# Fitting a minibinder to a HupH domain

How does a small helical protein hold on to a surface that mixes greasy side chains with charges? Burying valine, methionine and tyrosine can pay well, but stripping water from a charged group is costly unless it finds a partner. That was the problem posed by our target, a HupH C-terminal domain-containing protein from Gammaproteobacteria. Every structure and binding verdict here was computed, with predicted interfaces standing in for measurements.

The target: MKLRDIPVVPLGPGSQPEEADGAELEYIDMPKGISTYSRPDTPEPEEVRDLIGAREAMDWLRSALADYEPDGEPQMANISRLDEANRDLVNQILGDGEVSAKFEGVVRARMQESVLAGIWRTFYLDENERITHDLLEVGDVPYLVRMPVSADPDPLGRLTKVTAPENAMNARSIITEVAEHAKQFPIAQRPHSINLTLLPLSDEDIAFLDTALGRGPIDVLSRGYGDCRVSSTAIPNVWWVRYYNSVGTLILNTLEIIDVPGVACAALEDIRDSGNRLDEILEPYWAEMD

The starting 92-residue binder: ELTEEEIEEILEEFEELVEEFEENLKNGEVNEELLVEIIITFMEYLNNPELAKTLRKLFKRVQKLLQRSFSSRSREEEDEEEHHHRHRRRRR

This is the structural model for those sequences.
């Protein structure tokens, strides 16, 4: 079979409803009260000598990274009670990496990966978007991204009962394919991907898909050469995954049936390397304090 | 590292959080702040094998209670929408 090369052509967001997926935002807004880091200068060792809370948090991270196993139990440290000086040092050391996420559902949270892959800050928010809790996590994604939450007791049954418009034949067959694979995924653990970019989808097709699949609580932004946006649907294990080029044009639009799309997950090798990198970052400070 | 007394206190505190959450749900309120506290406590102690089994059992109960609460609310929304509008589908 000769696969036609898909030309890299600018595809505007006009082929998809922007409000429907929330993925059109360039950045996930961080909560009020999180310092937005400019790249800080390295602090002097004497500035960190008395910051015991931050030292304890970093020692916890070193241990959690050393103990990290795929499919292991969640590893979390609650740093909500750090004072501002200790919290600022934690912010300086960890920085902001390329992946951020938000959870908007039964709870409200924002999550930011460090420059060290597999280290996460999770901020829970109240209804006024103020931080109520500040957590460190070690893992490929934060716990909330994997938390099994469903508002619909029969999401697959509801999905199969939606009526497609007469001019949305592609959307109807996509929904049938999604329902079949989503039904089987908990049993077979077989990931599946549907490449929507290869299909001639009208605005009506896109609107119907968005409505039928619904919106879940999770949005993940993975920044790189171009951005990748991952959005949960109301159907368990069904995700929107969109890839953008370096100028922000949508180049690949997919649905994935999987527990968490791999693009959102820190790679095991990178998590292991983060332990070594953290040790290197901390060496000037801890060595001089001994 | 935890003593038997500390383990029992943690389990009792977690059970009280879950009971309070259930009570709020019976009154029609999803207490977000309490749910956050439940999630954080669950994550904090899940690596302790003496706690993990009981915590998972109680946390699964919380998840089931949430699911039932949303099911009831979905039926009410369908009834109201039928009263006021032919409507579109929304979730949450």
């Amino acid at each position: 079979m000769k696969l036609r090369d898909i030309p890299v052509v600018p595809l505007g967001p006009g082929s998809q409803p922007e409000e429907a997926d929330g993925a059109e935002l360039e950045y996930i807004d961080m909560p009020k009260g999180i310092s937005t880091y400019s790249r800080p200068d390295t602090p002097e060792p004497e500035e960190v000598r008395d910051l015991i809370g931050a030292r304890e948090a970093m020692d916890w991270l070193r241990s959690a990274l050393a103990d990290y196993e795929p499919d292991g139990e969640p590893q979390m440290a609650n740093i909500s009670r750090l004072d501002e000086a200790n919290r600022d040092l934690v912010n300086q050391i960890l920085g902001d990496g390329e992946v951020s996420a938000k959870f908007e559902g039964v709870v409200r949270a924002r999550m930011q990966e460090s420059v060290l892959a597999g280290i996460w800050r999770t901020f829970y928010l109240d209804e006024n978007e103020r931080i109520t809790h500040d957590l460190l996590e070690v893992g490929d994604v934060p716990y909330l991204v994997r938390m099994p939450v469903s508002a619909d007791p029969d999401p697959l049954g509801r999905l199969t009962k939606v009526t497609a418009p007469e001019n949305a034949m592609n959307a109807r067959s996509i929904i049938t394919e999604v329902a079949e694979h989503a039904k089987q995924f908990p049993i077979a653990q077989r990931p599946h991907s549907i490449n929507l970019t290869l299909l001639p989808l009208s605005d009506e097709d896109i609107a119907f898909l968005d409505t039928a699949l619904g919106r879940g609580p999770i949005d993940v932004l993975s920044r790189g050469y171009g951005d990748c946006r991952v959005s949960s649907t109301a159907i368990p294990n069904v995700w929107w995954v969109r890839y953008y080029n370096s100028v922000g044009t949508l180049i690949l639009n997919t649905l994935e049936i999987i527990d968490v799309p791999g693009v959102a997950c820190a790679a095991l090798e990178d998590i292991r390397d983060s332990g070594n990198r953290l040790d290197e970052i901390l060496e000037p400070y801890w060595a001089e304090m001994d | 590292e935890l003593t038997e007394e500390e383990i029992e206190e943690i389990l009792e505190e977690f059970e009280e959080l879950v009971e309070e959450f259930e009570e709020n749900l019976k009154n029609g309120e999803v207490n977000e702040e309490l749910l956050v506290e439940i999630i954080i406590t669950f994550m904090e102690y899940l690596n302790n094998p003496e706690l993990a089994k009981t915590l998972r059992k109680l946390f699964k109960r919380v998840q089931k209670l949430l699911q039932r609460s949303f099911s009831s609310r979905s039926r009410e929304e369908e009834d109201e929408e039928e009263h006021h509008h032919r409507h579109r589908r929304r979730r949450r």

Each candidate was made from the best design so far, the parent, and compared with it. Changes always refer to the binder.

## L35I, I40M and F42N

We began in helix 2, where Leu35 touched the target's Val106 and Val107, Ile40 its Tyr124, His133 and Leu135, and Phe42 its Tyr143. Here the changes lowered predicted binding. The binder shifted: Ile35 moved to target Val149, Met40 made only glancing contacts, and Asn42 had no stable partner. Losing hydrophobic packing probably hurt.

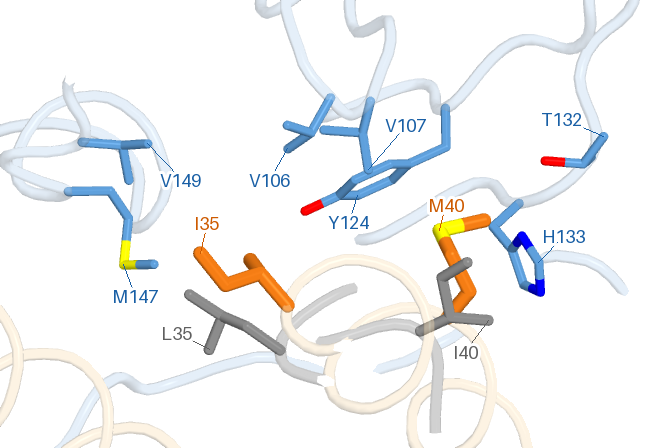
I40M and L35I near target Val107, His133 and Val149, with the old binder overlaid on the new pose, old side chains gray, new ones orange and target residues blue. These views use one predicted model apiece and draw its polar contacts as dashes; the text counts only contacts that most of the models share.

## I39T, I40M and L46F

Ile39 lay against target Met147, Ile40 against Tyr124, His133 and Leu135, and the binder's loop residue Leu46 against Glu73 and Pro74. Grafting these changes onto the parent greatly loosened its predicted grip. No reliable pose emerged, so we had no contacts to explain why.

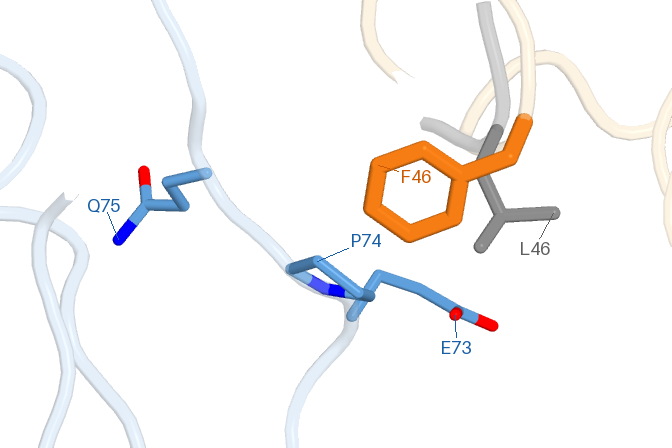
L46F beside target Glu73, Pro74 and Gln75, overlaid on the parent's pose.

## F42H and F59L

Phe42 met target Tyr143, while Phe59, in helix 3, met Met147. When both rings were replaced, predicted binding worsened sharply. The placement became uncertain; perhaps a polar histidine and a smaller leucine together covered this patch poorly.

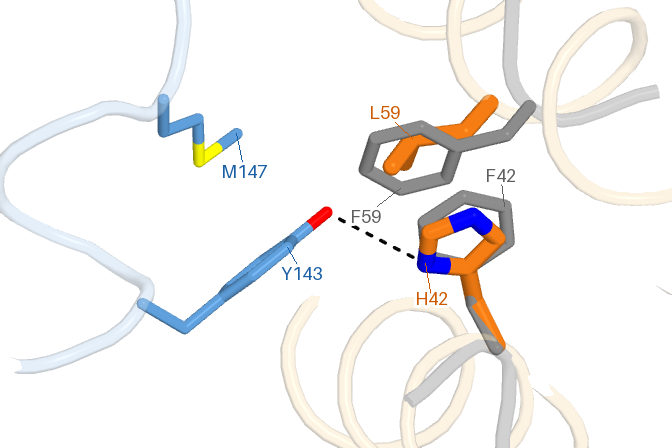
F59L and F42H with target Tyr143 and Met147.

## V36N, Q63M and R89W

Val36 nestled among target Val107, Tyr124 and His133. Gln63 grazed Pro148, and the binder's Arg89 had no lasting contact. Here the changes lowered computed binding. In a new pose, Asn36 hydrogen-bonded to the target's Val106 backbone, Met63 reached Tyr143 and Met147, and Trp89 found no steady partner. The hydrogen bond may have been poor compensation for valine's packing.

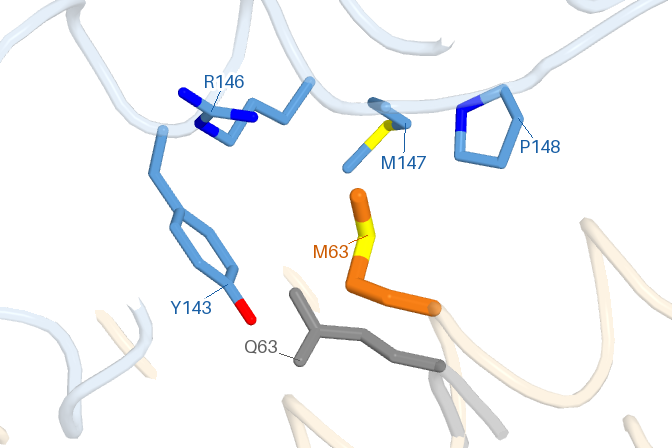
Q63M near target Tyr143, Met147 and Pro148, with the old binder overlaid on the new pose.

## L46I and S71Q

Leu46 rested on target Glu73 and Pro74, and Ser71, in helix 3, just brushed Pro153. Grafting this pair onto the parent improved its predicted grip, and the candidate became our new parent.

Ile46 kept both neighbors, while the longer Gln71 settled against Pro153. The binder's Met43, Phe59 and Phe70 also picked up target Pro74, Tyr143 and Ser150, respectively. That suggested a snugger overall fit, though neither change could claim it alone.

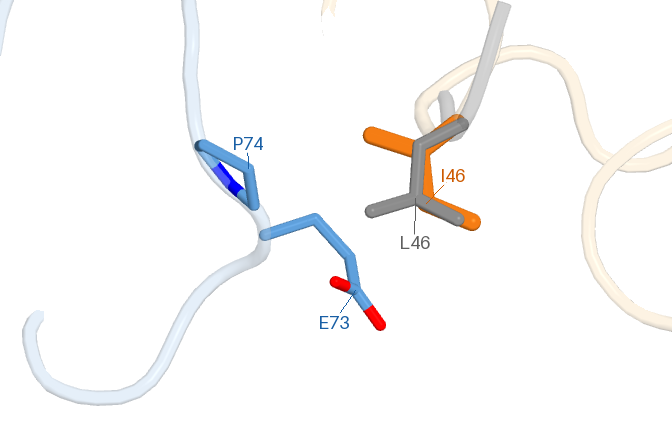
L46I beside target Glu73 and Pro74.

## I40V, M43L and F59H

Ile40 still touched target Tyr124, His133 and Leu135. Met43 spanned Pro74, Met76, Glu137 and Tyr143, and Phe59 shared that tyrosine. With these three replaced, predicted binding held about level, and the parent stayed.

Val40 lost Tyr124 and Leu43 lost Glu137, but His59 added a hydrogen bond to Tyr143. Elsewhere, the binder's Leu66 and Gln67 gained contacts while Phe42 and Ile46 shed some. Gains and losses apparently balanced.

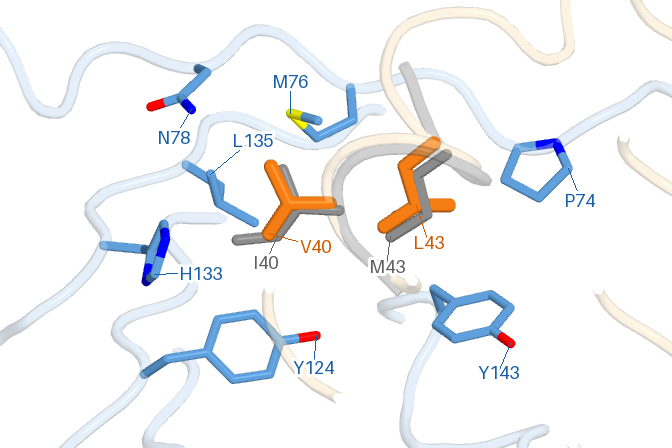
I40V and M43L near target Met76, Tyr124, His133, Leu135 and Tyr143.

## I39R and E44I

Ile39 now sat against both target Tyr143 and Met147, while Glu44 scarcely reached Met76. Here the changes lowered predicted binding steeply. No dependable pose remained. Putting a long, charged arginine into a hydrophobic contact was a plausible cause, although it was not tested alone.

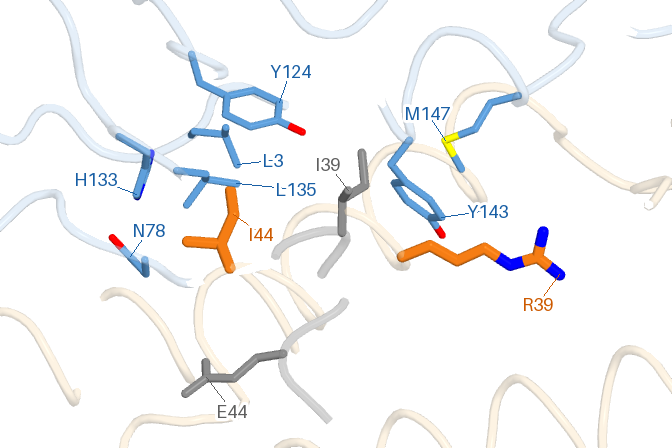
I39R and E44I near target Asn78, Tyr143 and Met147.

## F42I and Q63V

Phe42 leaned on target Tyr143, and Gln63 on Pro148. Grafting in two shorter, branched residues badly loosened the modelled grip. The binder could not be placed with confidence. Both replacements were hydrophobic, so reach or shape may have mattered more than greasiness.

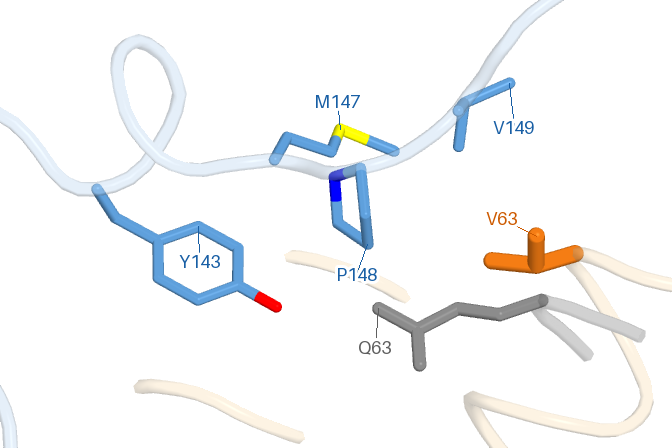
Q63V near target Pro148 and Val149.

## E32R, V36I and F70L

Glu32 touched target Val107 and held Arg108 through a salt bridge and a backbone hydrogen bond. Val36 met Val107, Tyr124 and His133; Phe70 covered Val106, Ser150 and Ala151. After these changes, predicted binding held roughly steady, so we kept the parent.

Arg32 faced the like charge of Arg108, yet packed against it and hydrogen-bonded to the Val106 backbone. Ile36 retained its partners. Leu70 kept only Ala151, but the binder's Leu66 took up Val106. The salt bridge thus seemed replaceable in this setting.

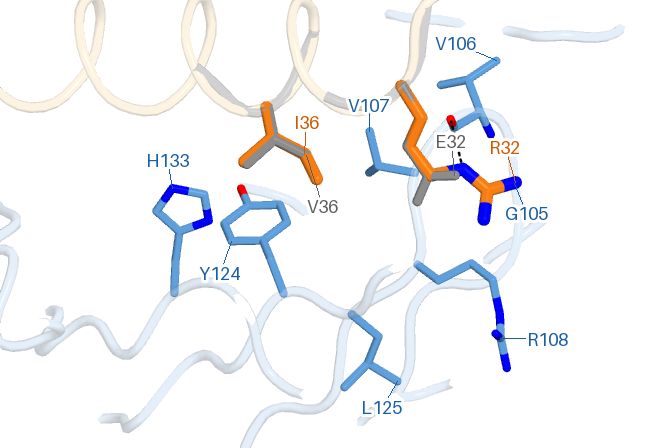
E32R and V36I near target Val107, Arg108, Tyr124 and His133.

## I39L and R56A

Ile39 contacted target Tyr143 and Met147, and Arg56, in helix 3, formed a salt bridge with Glu73. Here the changes lowered predicted binding. The pose altered, taking Leu39 to target Val107 and Ala56 to Pro74. Either leucine's different branching or the missing charge pair could have been responsible.

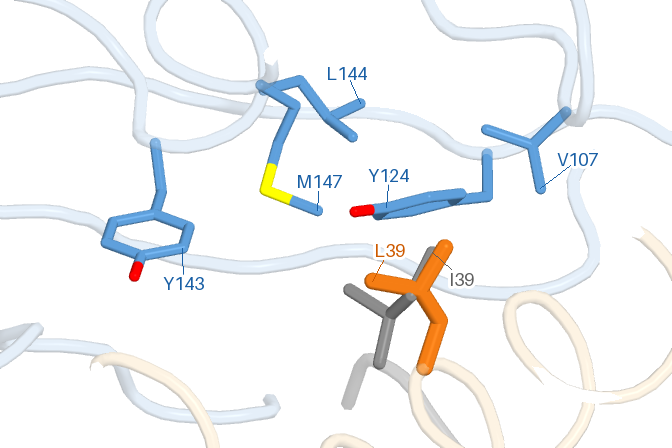
I39L near target Val107, Tyr143 and Met147.

## E37R, N47S and F59L

Glu37 skimmed target His133, the binder's loop residue Asn47 hydrogen-bonded to the Pro74 backbone, and Phe59 touched Tyr143. Grafting on these changes left the predicted grip essentially unchanged, and they were not carried forward.

In a different pose, Arg37 had no regular partner, Ser47 bonded to the target's Asn78 backbone, and Leu59 met Met76 and Tyr143, bonding to the latter through its own backbone. This tolerance of F59L cast suspicion on F42H in the earlier pairing, though the parents differed.

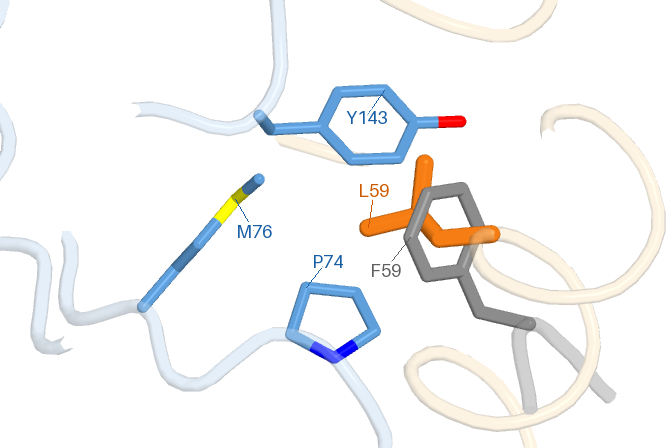
F59L near target Pro74, Met76 and Tyr143, with the old binder overlaid on the new pose.

## V36L and F70G

Val36 packed against target Val107, Tyr124 and His133, and Phe70 against Val106, Ser150 and Ala151. With this pair replaced, predicted binding worsened greatly. The binder moved, leaving Leu36 only grazing Val106 and Val107, and Gly70 faintly touching target Pro236. Glycine offers no side chain and destabilizes helices, while leucine may have fitted poorly where isoleucine had been tolerated.

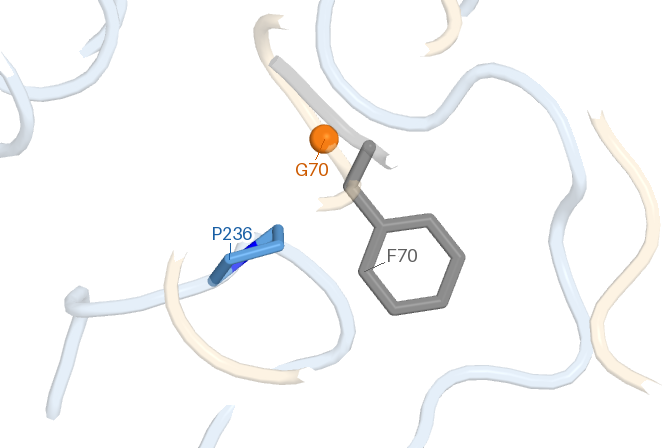
F70G and target Pro236, with the old binder overlaid on the new pose.

## L35N and Q67R

Leu35 covered target Val106 and Val107, while Gln67 lightly touched Pro153. Here the changes lowered computed binding by a wide margin. In the resulting pose, Asn35 merely brushed target Met147, and Arg67 made no persistent contact. A polar amide was probably a poor match for two valines.

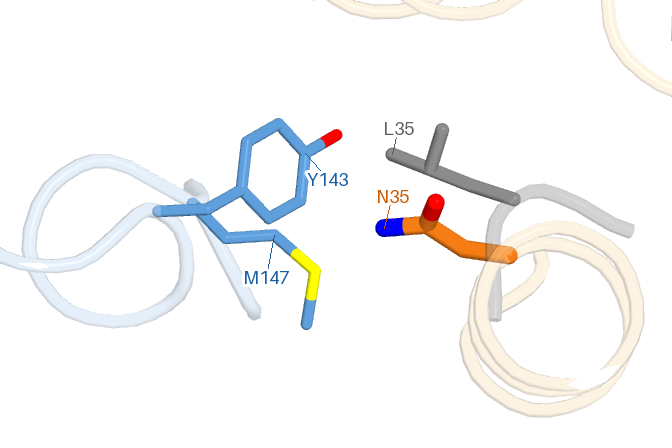
L35N with target Tyr143 and Met147, the old binder overlaid on the new pose.

## M43L, R56K and Q63L

Met43 touched target Pro74, Met76, Glu137 and Tyr143; Arg56 paired with Glu73; Gln63 lay on Pro148. Grafting these changes onto the parent improved its predicted grip, and all three were kept.

Leu43 gave up only Glu137, Lys56 preserved the salt bridge, and Leu63 reached Val149 as well as Pro148. The binder's Leu66 gained target Val106, while Ile46 lost Pro74. Extra hydrophobic packing from helix 3 was a likely benefit, but no change was isolated.

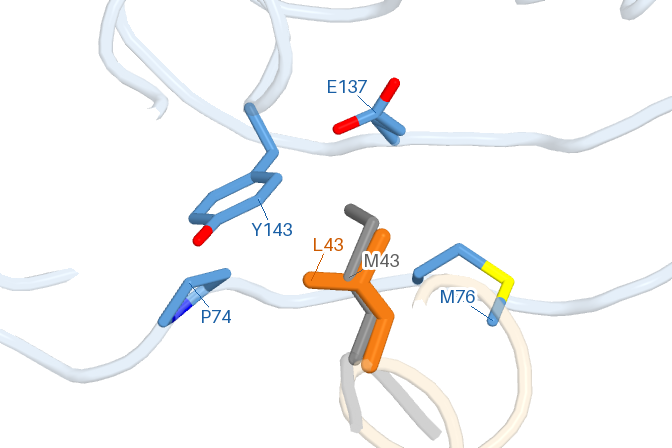
M43L among target Pro74, Met76, Glu137 and Tyr143.

## What this target asks of a binder

That candidate was the overall best, carrying M43L, L46I, R56K, Q63L and S71Q. It had a confidently modelled interface and far better predicted binding than the start.

Its sequence: ELTEEEIEEILEEFEELVEEFEENLKNGEVNEELLVEIIITFLEYINNPELAKTLKKLFKRVLKLLQRSFQSRSREEEDEEEHHHRHRRRRR

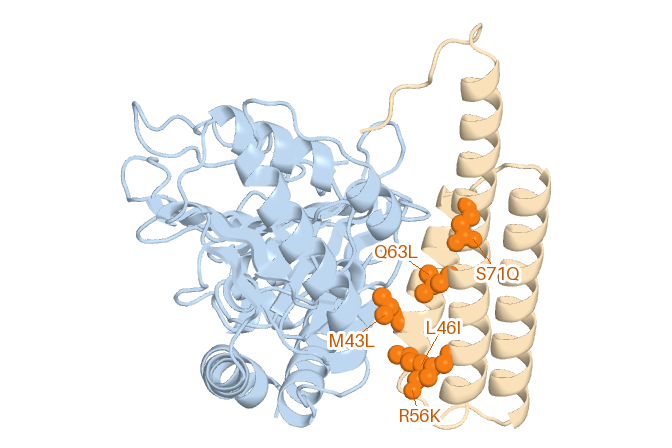
The final complex, with the target pale blue, the binder pale orange and side chains differing from the start as orange spheres.

The predictions favored a hydrophobic face on the binder's helix 2. Leu35 covered the target's Val106 and Val107, beta-branched residues at 36 and 40 met its strand residues around His133, and Ile39, Phe42 and Leu43 gathered around its Tyr143. On helix 3, they favored nonpolar side chains at 63, 66 and 70 against the target loops bearing Val106 and Pro148 to Ala151, with Gln71 reaching Pro153.

The best design also kept a positive charge at 56 opposite target Glu73, whereas binder positions 32 and 59 accepted different chemistry. Because changes always came in groups, the warnings remain inferences: avoid polar residues at 35, 36 and 39, glycine at 70, and loss of Phe42. Even a similar hydrophobic residue at 35 or 39 accompanied weaker predicted binding, so shape seemed to count alongside chemistry.